Designing a minibinder against a DUF6318 domain-containing protein

The target is a DUF6318 domain-containing protein from Actinomycetaceae.

Target sequence: MSGDYYVQSDGSLRRPGGVGEFPVPDPLVGEYSDAGAEAMASYYFETVAYAWNVGDPRAFTDMVAAGCQACANMANDITSVYANGGWAAKARASDFQAAAVGRVTDEQAHGDETYAVDVSFNERTPDVYTNGSLVPGAERVRAARVLVAWDGYFWRVVEVEDQPQEES

Starting binder: LDELLKAIKAVFLGLLYEYQELQERYDEAADEGDEEEMERLSEQMREIANLAANAWDLFVEVFNAR

Every structure and binding effect described here is a prediction; nothing has been measured.

Problem. The starting binder is our template, the design to beat. What happens with L to N at position 13 and A to M at position 49?

Solution. Predicted affinity decreases sharply, and the mutant has no reliable placement. In the binder's first helix, L13 rests on target P27; in its second, A49 grazes target V24. Polar asparagine may suit the proline ring poorly, but either swap could be responsible.

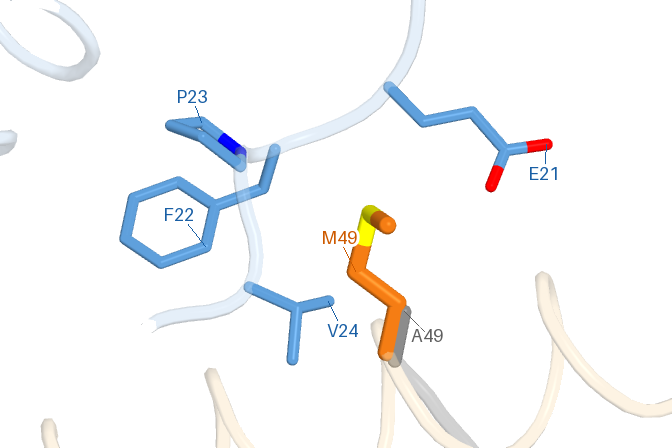
A to M at 49, overlaid on the template's pose near target E21, F22 and V24, with the old side chain gray, the new orange and the target blue. In every panel, a dashed line is a polar contact in that particular model; the text counts only contacts that most of the models share.

Problem. What about L to P at position 13 with V to I at position 60?

Solution. This mutant ranks far worse, with its position uncertain. Proline could distort the helix facing target P27, while isoleucine adds bulk where V60 meets target D62.

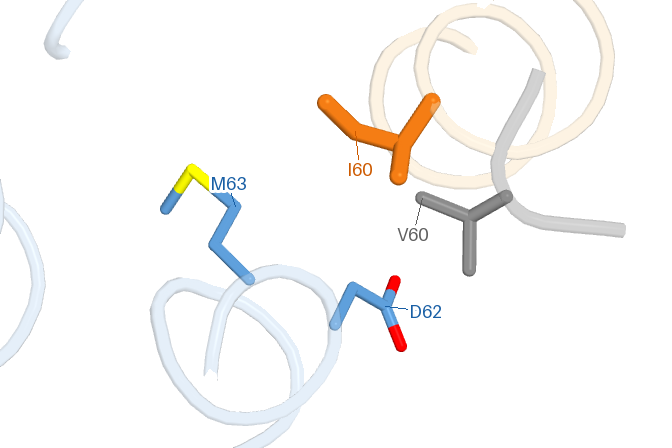
V to I at 60, beside target D62 and M63.

Problem. How does the binder fare with K to R at position 6, L to F at 16 and F to Y at 63?

Solution. It is predicted to bind much worse and finds no convincing pose. The template's K6 only brushes target Y153, but L16 lies against target P25 and P27, and F63 against target D151 and Y153. A ring at 16 or a hydroxyl at 63 may fit poorly.

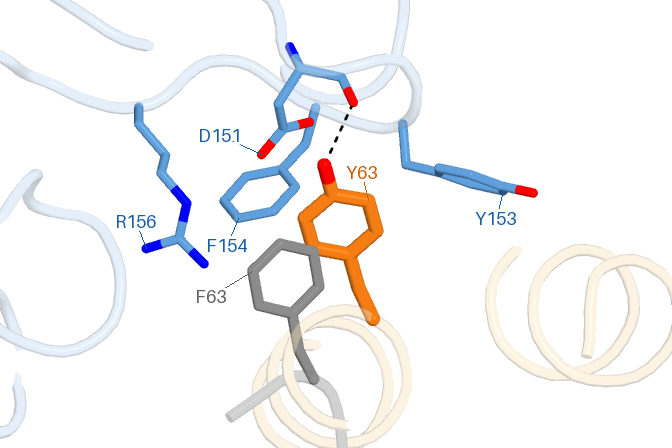
F to Y at 63, near target D151, Y153 and F154.

Problem. What follows from D to L at position 2 and L to G at 16?

Solution. Predicted affinity decreases steeply, and the docking is unresolved. Leucine cannot make the hydrogen bond from binder D2 to target Y153. Glycine leaves no side chain to cover the target's prolines and tends to loosen helices.

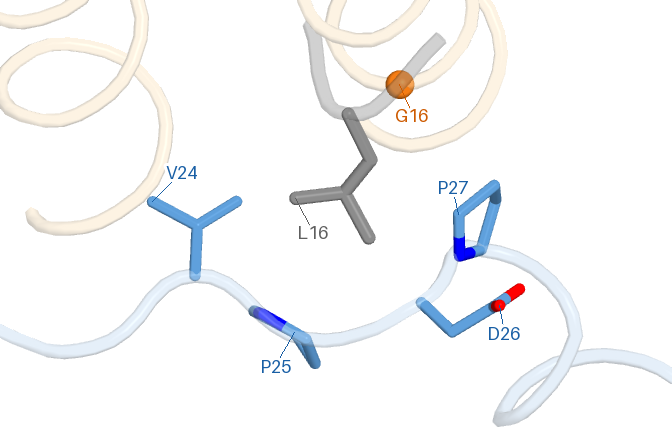
L to G at 16, overlaid on the template's pose by target P25 and P27.

Problem. Suppose we combine L to F at position 13, R to K at 46 and F to H at 59?

Solution. The mutant ranks much worse and lacks a dependable pose. The template's R46 forms a salt bridge with target E21, which lysine could in principle keep. Its F59 nestles against target Y153 and F154, where histidine offers a smaller, more polar ring.

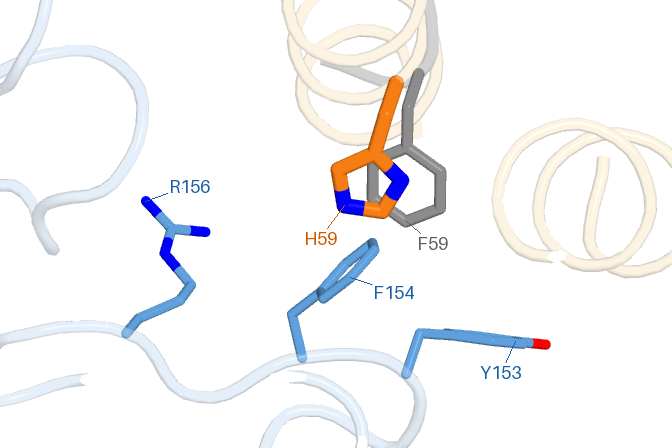
F to H at 59, beside target Y153 and F154.

Problem. And L to F at position 13 with L to S at 16?

Solution. Predicted binding is again far worse, with no trustworthy arrangement. Both leucines touch target P27. Making one bulkier and the other small and polar plausibly spoils their shared nonpolar surface.

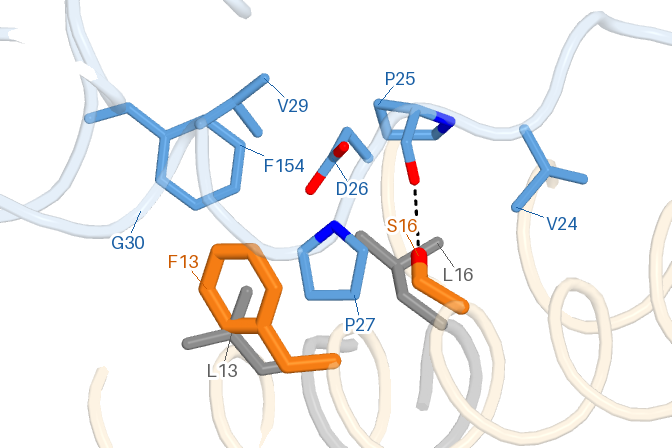
L to F at 13 and L to S at 16, around target P25 and P27.

Problem. What do Y to N at position 17 and F to H at 63 do?

Solution. Predicted affinity decreases greatly. Binder N17 still touches target P27, while H63 trades phenylalanine's packing against target D151 and Y153 for hydrogen bonds to target D151 and R156. Those bonds apparently do not make up for replacing two large aromatic side chains.

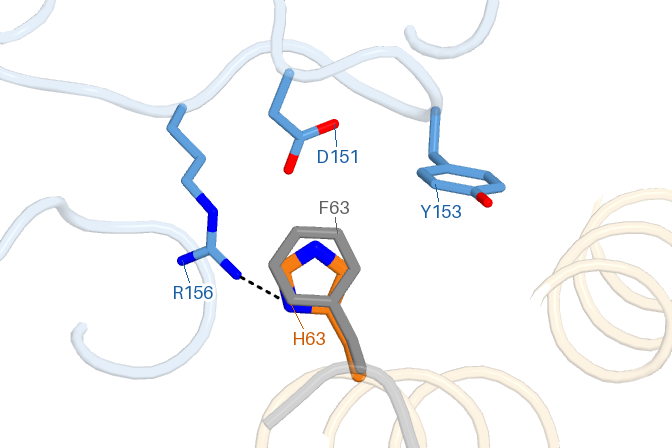
F to H at 63, among target D151, Y153 and R156.

Problem. How do L to F at position 5 and Y to I at 19 compare with the template?

Solution. The mutant ranks far worse. Binder F5 keeps the contact with target Y153, and I19 the one with target V24, but the binder shifts and its V60 leaves target D62. Altered shapes may disturb the fit some distance away.

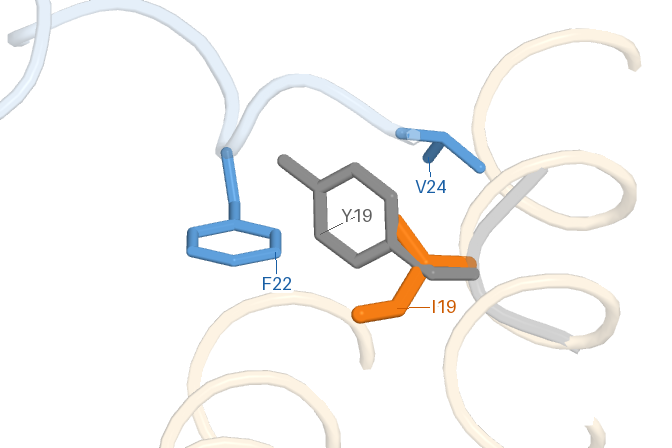
Y to I at 19 near target F22 and V24, with the old binder overlaid on the new pose.

Problem. What comes of K to E at position 9 and L to Y at 16?

Solution. This mutant is predicted to bind much worse and cannot be placed reliably. The template's K9 donates hydrogen bonds to the backbone of target G30 and Y153, and lies against both and target F154. Glutamate cannot donate those bonds, and tyrosine may crowd the target's prolines.

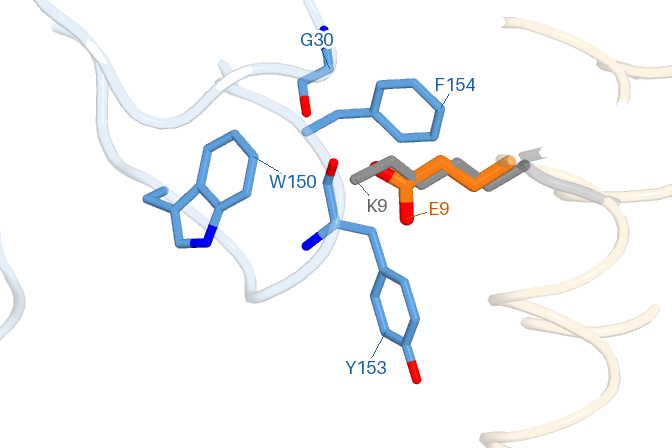
K to E at 9, overlaid on the template's pose by target G30, Y153 and F154.

Problem. What about L to I at position 16, A to R at 53 and W to F at 56?

Solution. Predicted affinity increases, and this mutant becomes the template. Binder I16 keeps target P25 and P27 and adds V24. Where alanine had no steady contact, R53 reaches target F22 and A59 and forms a salt bridge with target D56. Binder F56 retains tryptophan's contacts with target M63 and F154 and adds D62.

Meanwhile, target E21 loses its salt bridge with binder R46 but gains a hydrogen bond and packing from binder Y19. The broader interface probably helps, though no single swap can take the credit.

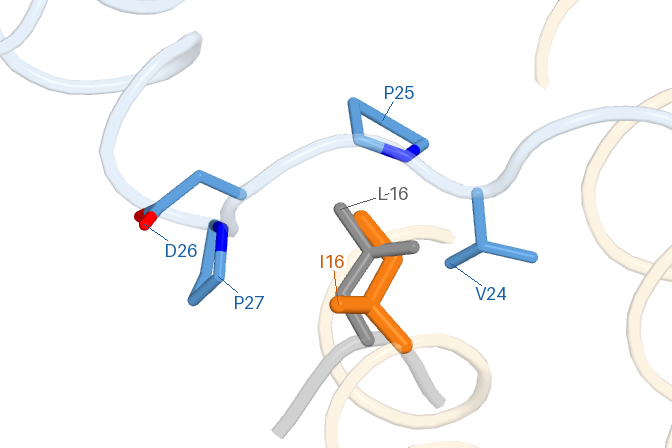
L to I at 16, beside target V24, P25 and P27.

Problem. On this template, what do Q to E at position 20 and F to V at 59 bring?

Solution. The mutant ranks much worse. Binder E20 touches target P27 as glutamine did, while V59 keeps target F154 but loses Y153. Valine seems too short to span both rings, although the added negative charge at 20 may also matter.

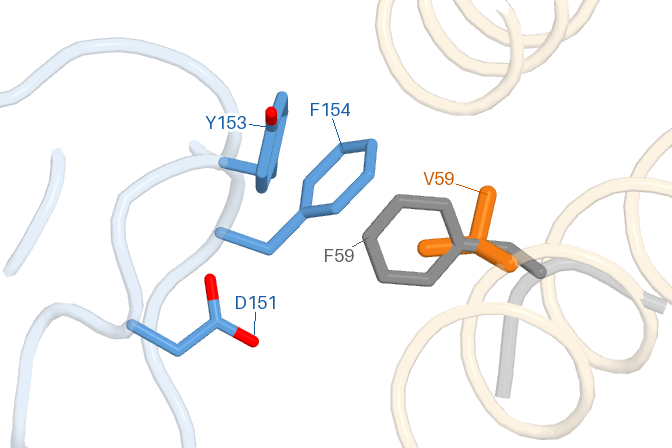
F to V at 59, near target Y153 and F154.

Problem. How about L to I at position 5 and L to A at 13?

Solution. Predicted affinity decreases markedly, leaving the pose in doubt. Isoleucine changes the shape presented to target Y153, and alanine may fall short of target P27.

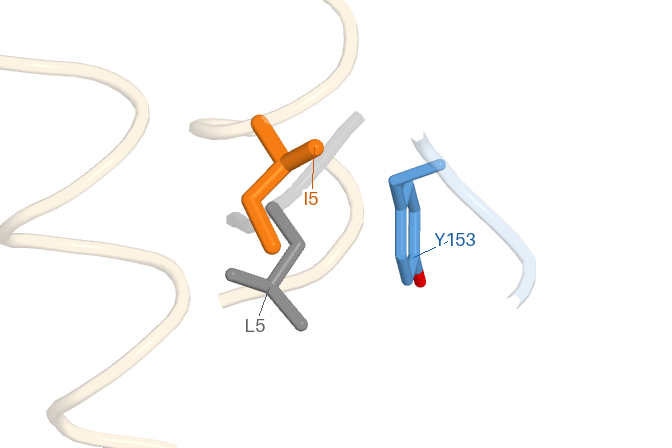
L to I at 5, beside target Y153.

Problem. What happens with K to V at position 9 and F to N at 63?

Solution. The binder is predicted to bind far worse, without a settled position. Valine cannot reproduce lysine's hydrogen bonds to the target backbone, and asparagine offers no ring to target Y153. Both swaps probably weaken the hold on the same loop.

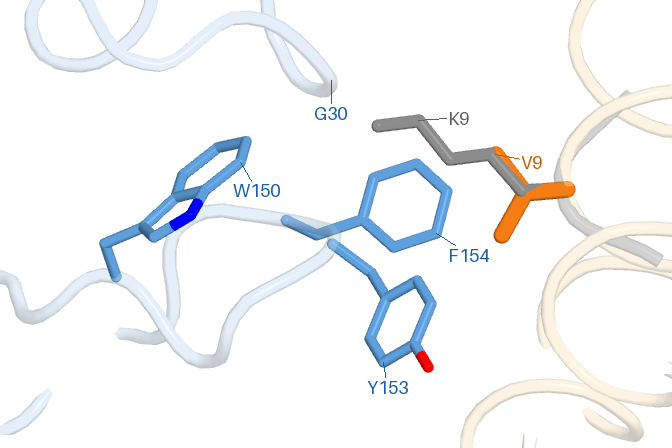
K to V at 9, overlaid on the template's pose near target G30, Y153 and F154.

Problem. Where do A to D at position 49, D to S at 57 and F to V at 59 lead?

Solution. They rank far worse, with no clear docking. Aspartate at 49 puts negative charge near target E21. Serine removes binder D57's salt bridge with target R58, though also its likely repulsion from target D62. Valine again takes away the ring facing target Y153.

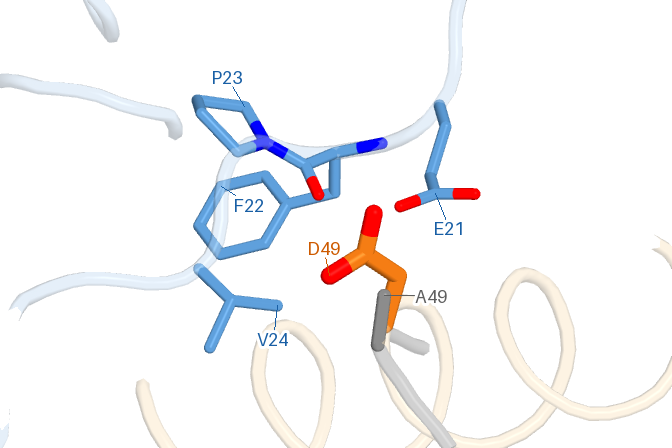
A to D at 49, overlaid on the template's pose by target E21, F22 and V24.

Problem. What is the effect of D to E at position 2 with I to R at 16?

Solution. Predicted affinity decreases heavily, and no firm pose emerges. Glutamate lengthens the side chain that hydrogen bonds to target Y153. Arginine brings charge onto target V24, P25 and P27, a nonpolar patch likely to resist it.

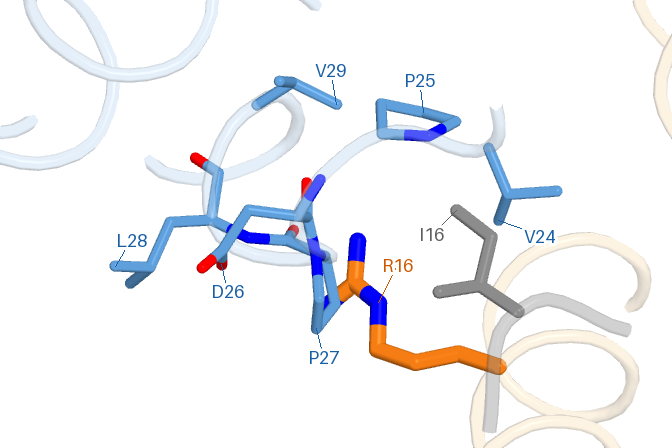
I to R at 16, overlaid on the template's pose near target V24, P25 and P27.

Problem. What if D to E at position 2 accompanies R to P at 53 and F to K at 59?

Solution. This mutant ranks much worse, its placement unreliable. Proline forfeits the salt bridge with target D56 and may kink the binder's second helix. Lysine replaces a ring with a charge beside target Y153 and F154.

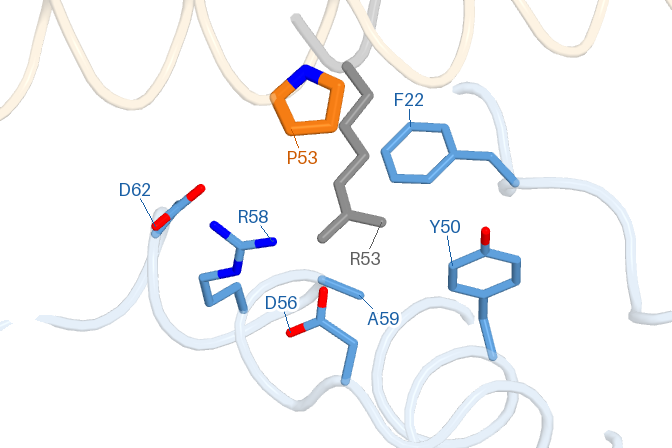
R to P at 53, near target F22, D56 and A59.

Problem. How do A to I at position 49, F to M at 56 and V to K at 60 fare?

Solution. Predicted affinity is essentially unchanged, and the template stays. Binder I49 sits more fully against target F22 and V24. Binder M56 keeps target M63 and F154, exchanging D62 for R156. Binder K60 still touches target D62, as valine did, and hydrogen bonds to the backbone of target T61, D62 and A65.

Binder F12 also gains target M63, but binder Y19 loses target E21, and binder R53 loses target A59. Gains and losses may simply cancel.

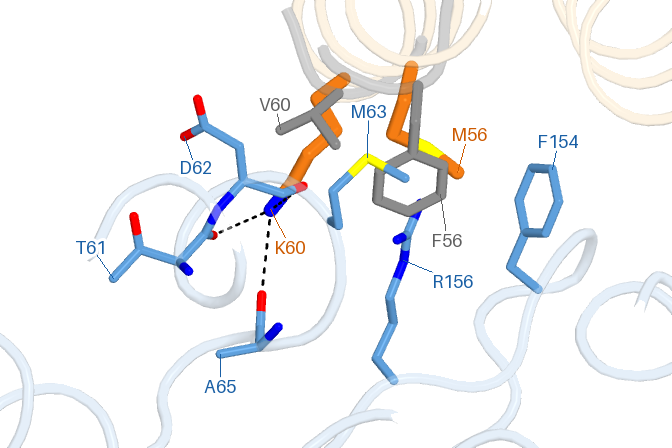
F to M at 56 and V to K at 60, around target D62, M63 and F154.

Problem. What do A to V at position 52 and F to R at 56 give?

Solution. The mutant is predicted to bind better and becomes the template. Binder V52 reaches target V24, where alanine made no steady contact. Binder R56 keeps target M63 and F154, presumably through its hydrocarbon stem, but loses target D62 and sits near the like charge of target R156. The added nonpolar contact could explain the gain, but neither swap is tested alone.

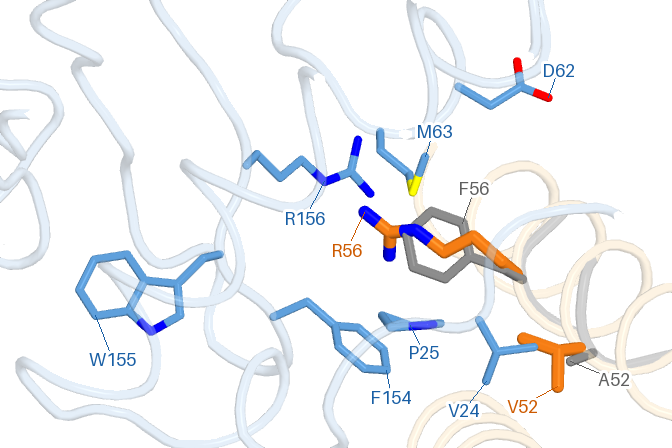
A to V at 52 and F to R at 56, near target V24, M63, F154 and R156.

This is the best design overall, ranking better than the start with a confidently modelled interface. It carries L to I at position 16, A to V at 52, A to R at 53 and W to R at 56.

Final binder: LDELLKAIKAVFLGLIYEYQELQERYDEAADEGDEEEMERLSEQMREIANLVRNARDLFVEVFNAR

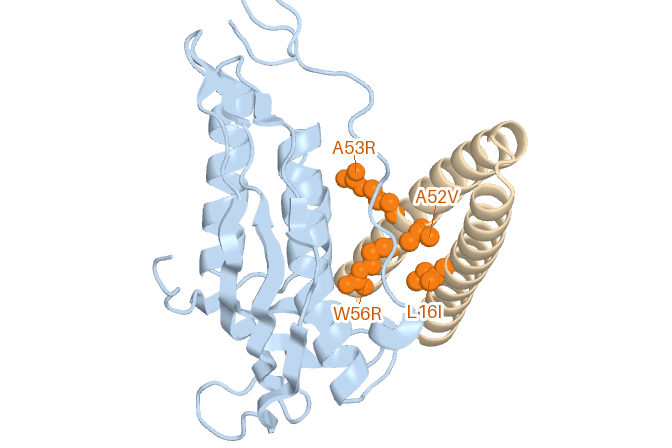
The final complex, with the target pale blue, the binder pale orange and side chains that differ from the start as orange spheres.

What does this target want? Since the swaps always come in groups, the lessons for each position are inferences. The predictions favor covering target V24, P25 and P27 with medium-sized aliphatic side chains, the binder's L13, I16 and V52, flanked by its Y17 and Y19. Around target Y153 and F154, they favor phenylalanine at binder positions 12, 59 and 63, leucine at 5, and hydrogen bonds from binder D2 and K9. Arginine at 53 suits target D56, while position 56 accepts varied long or aromatic side chains that reach target M63 and F154.

The predictions argue against proline in the binder's helices, against tiny, polar or aromatic replacements at 13 and 16, and against giving up lysine at 9 or phenylalanine at 59 and 63.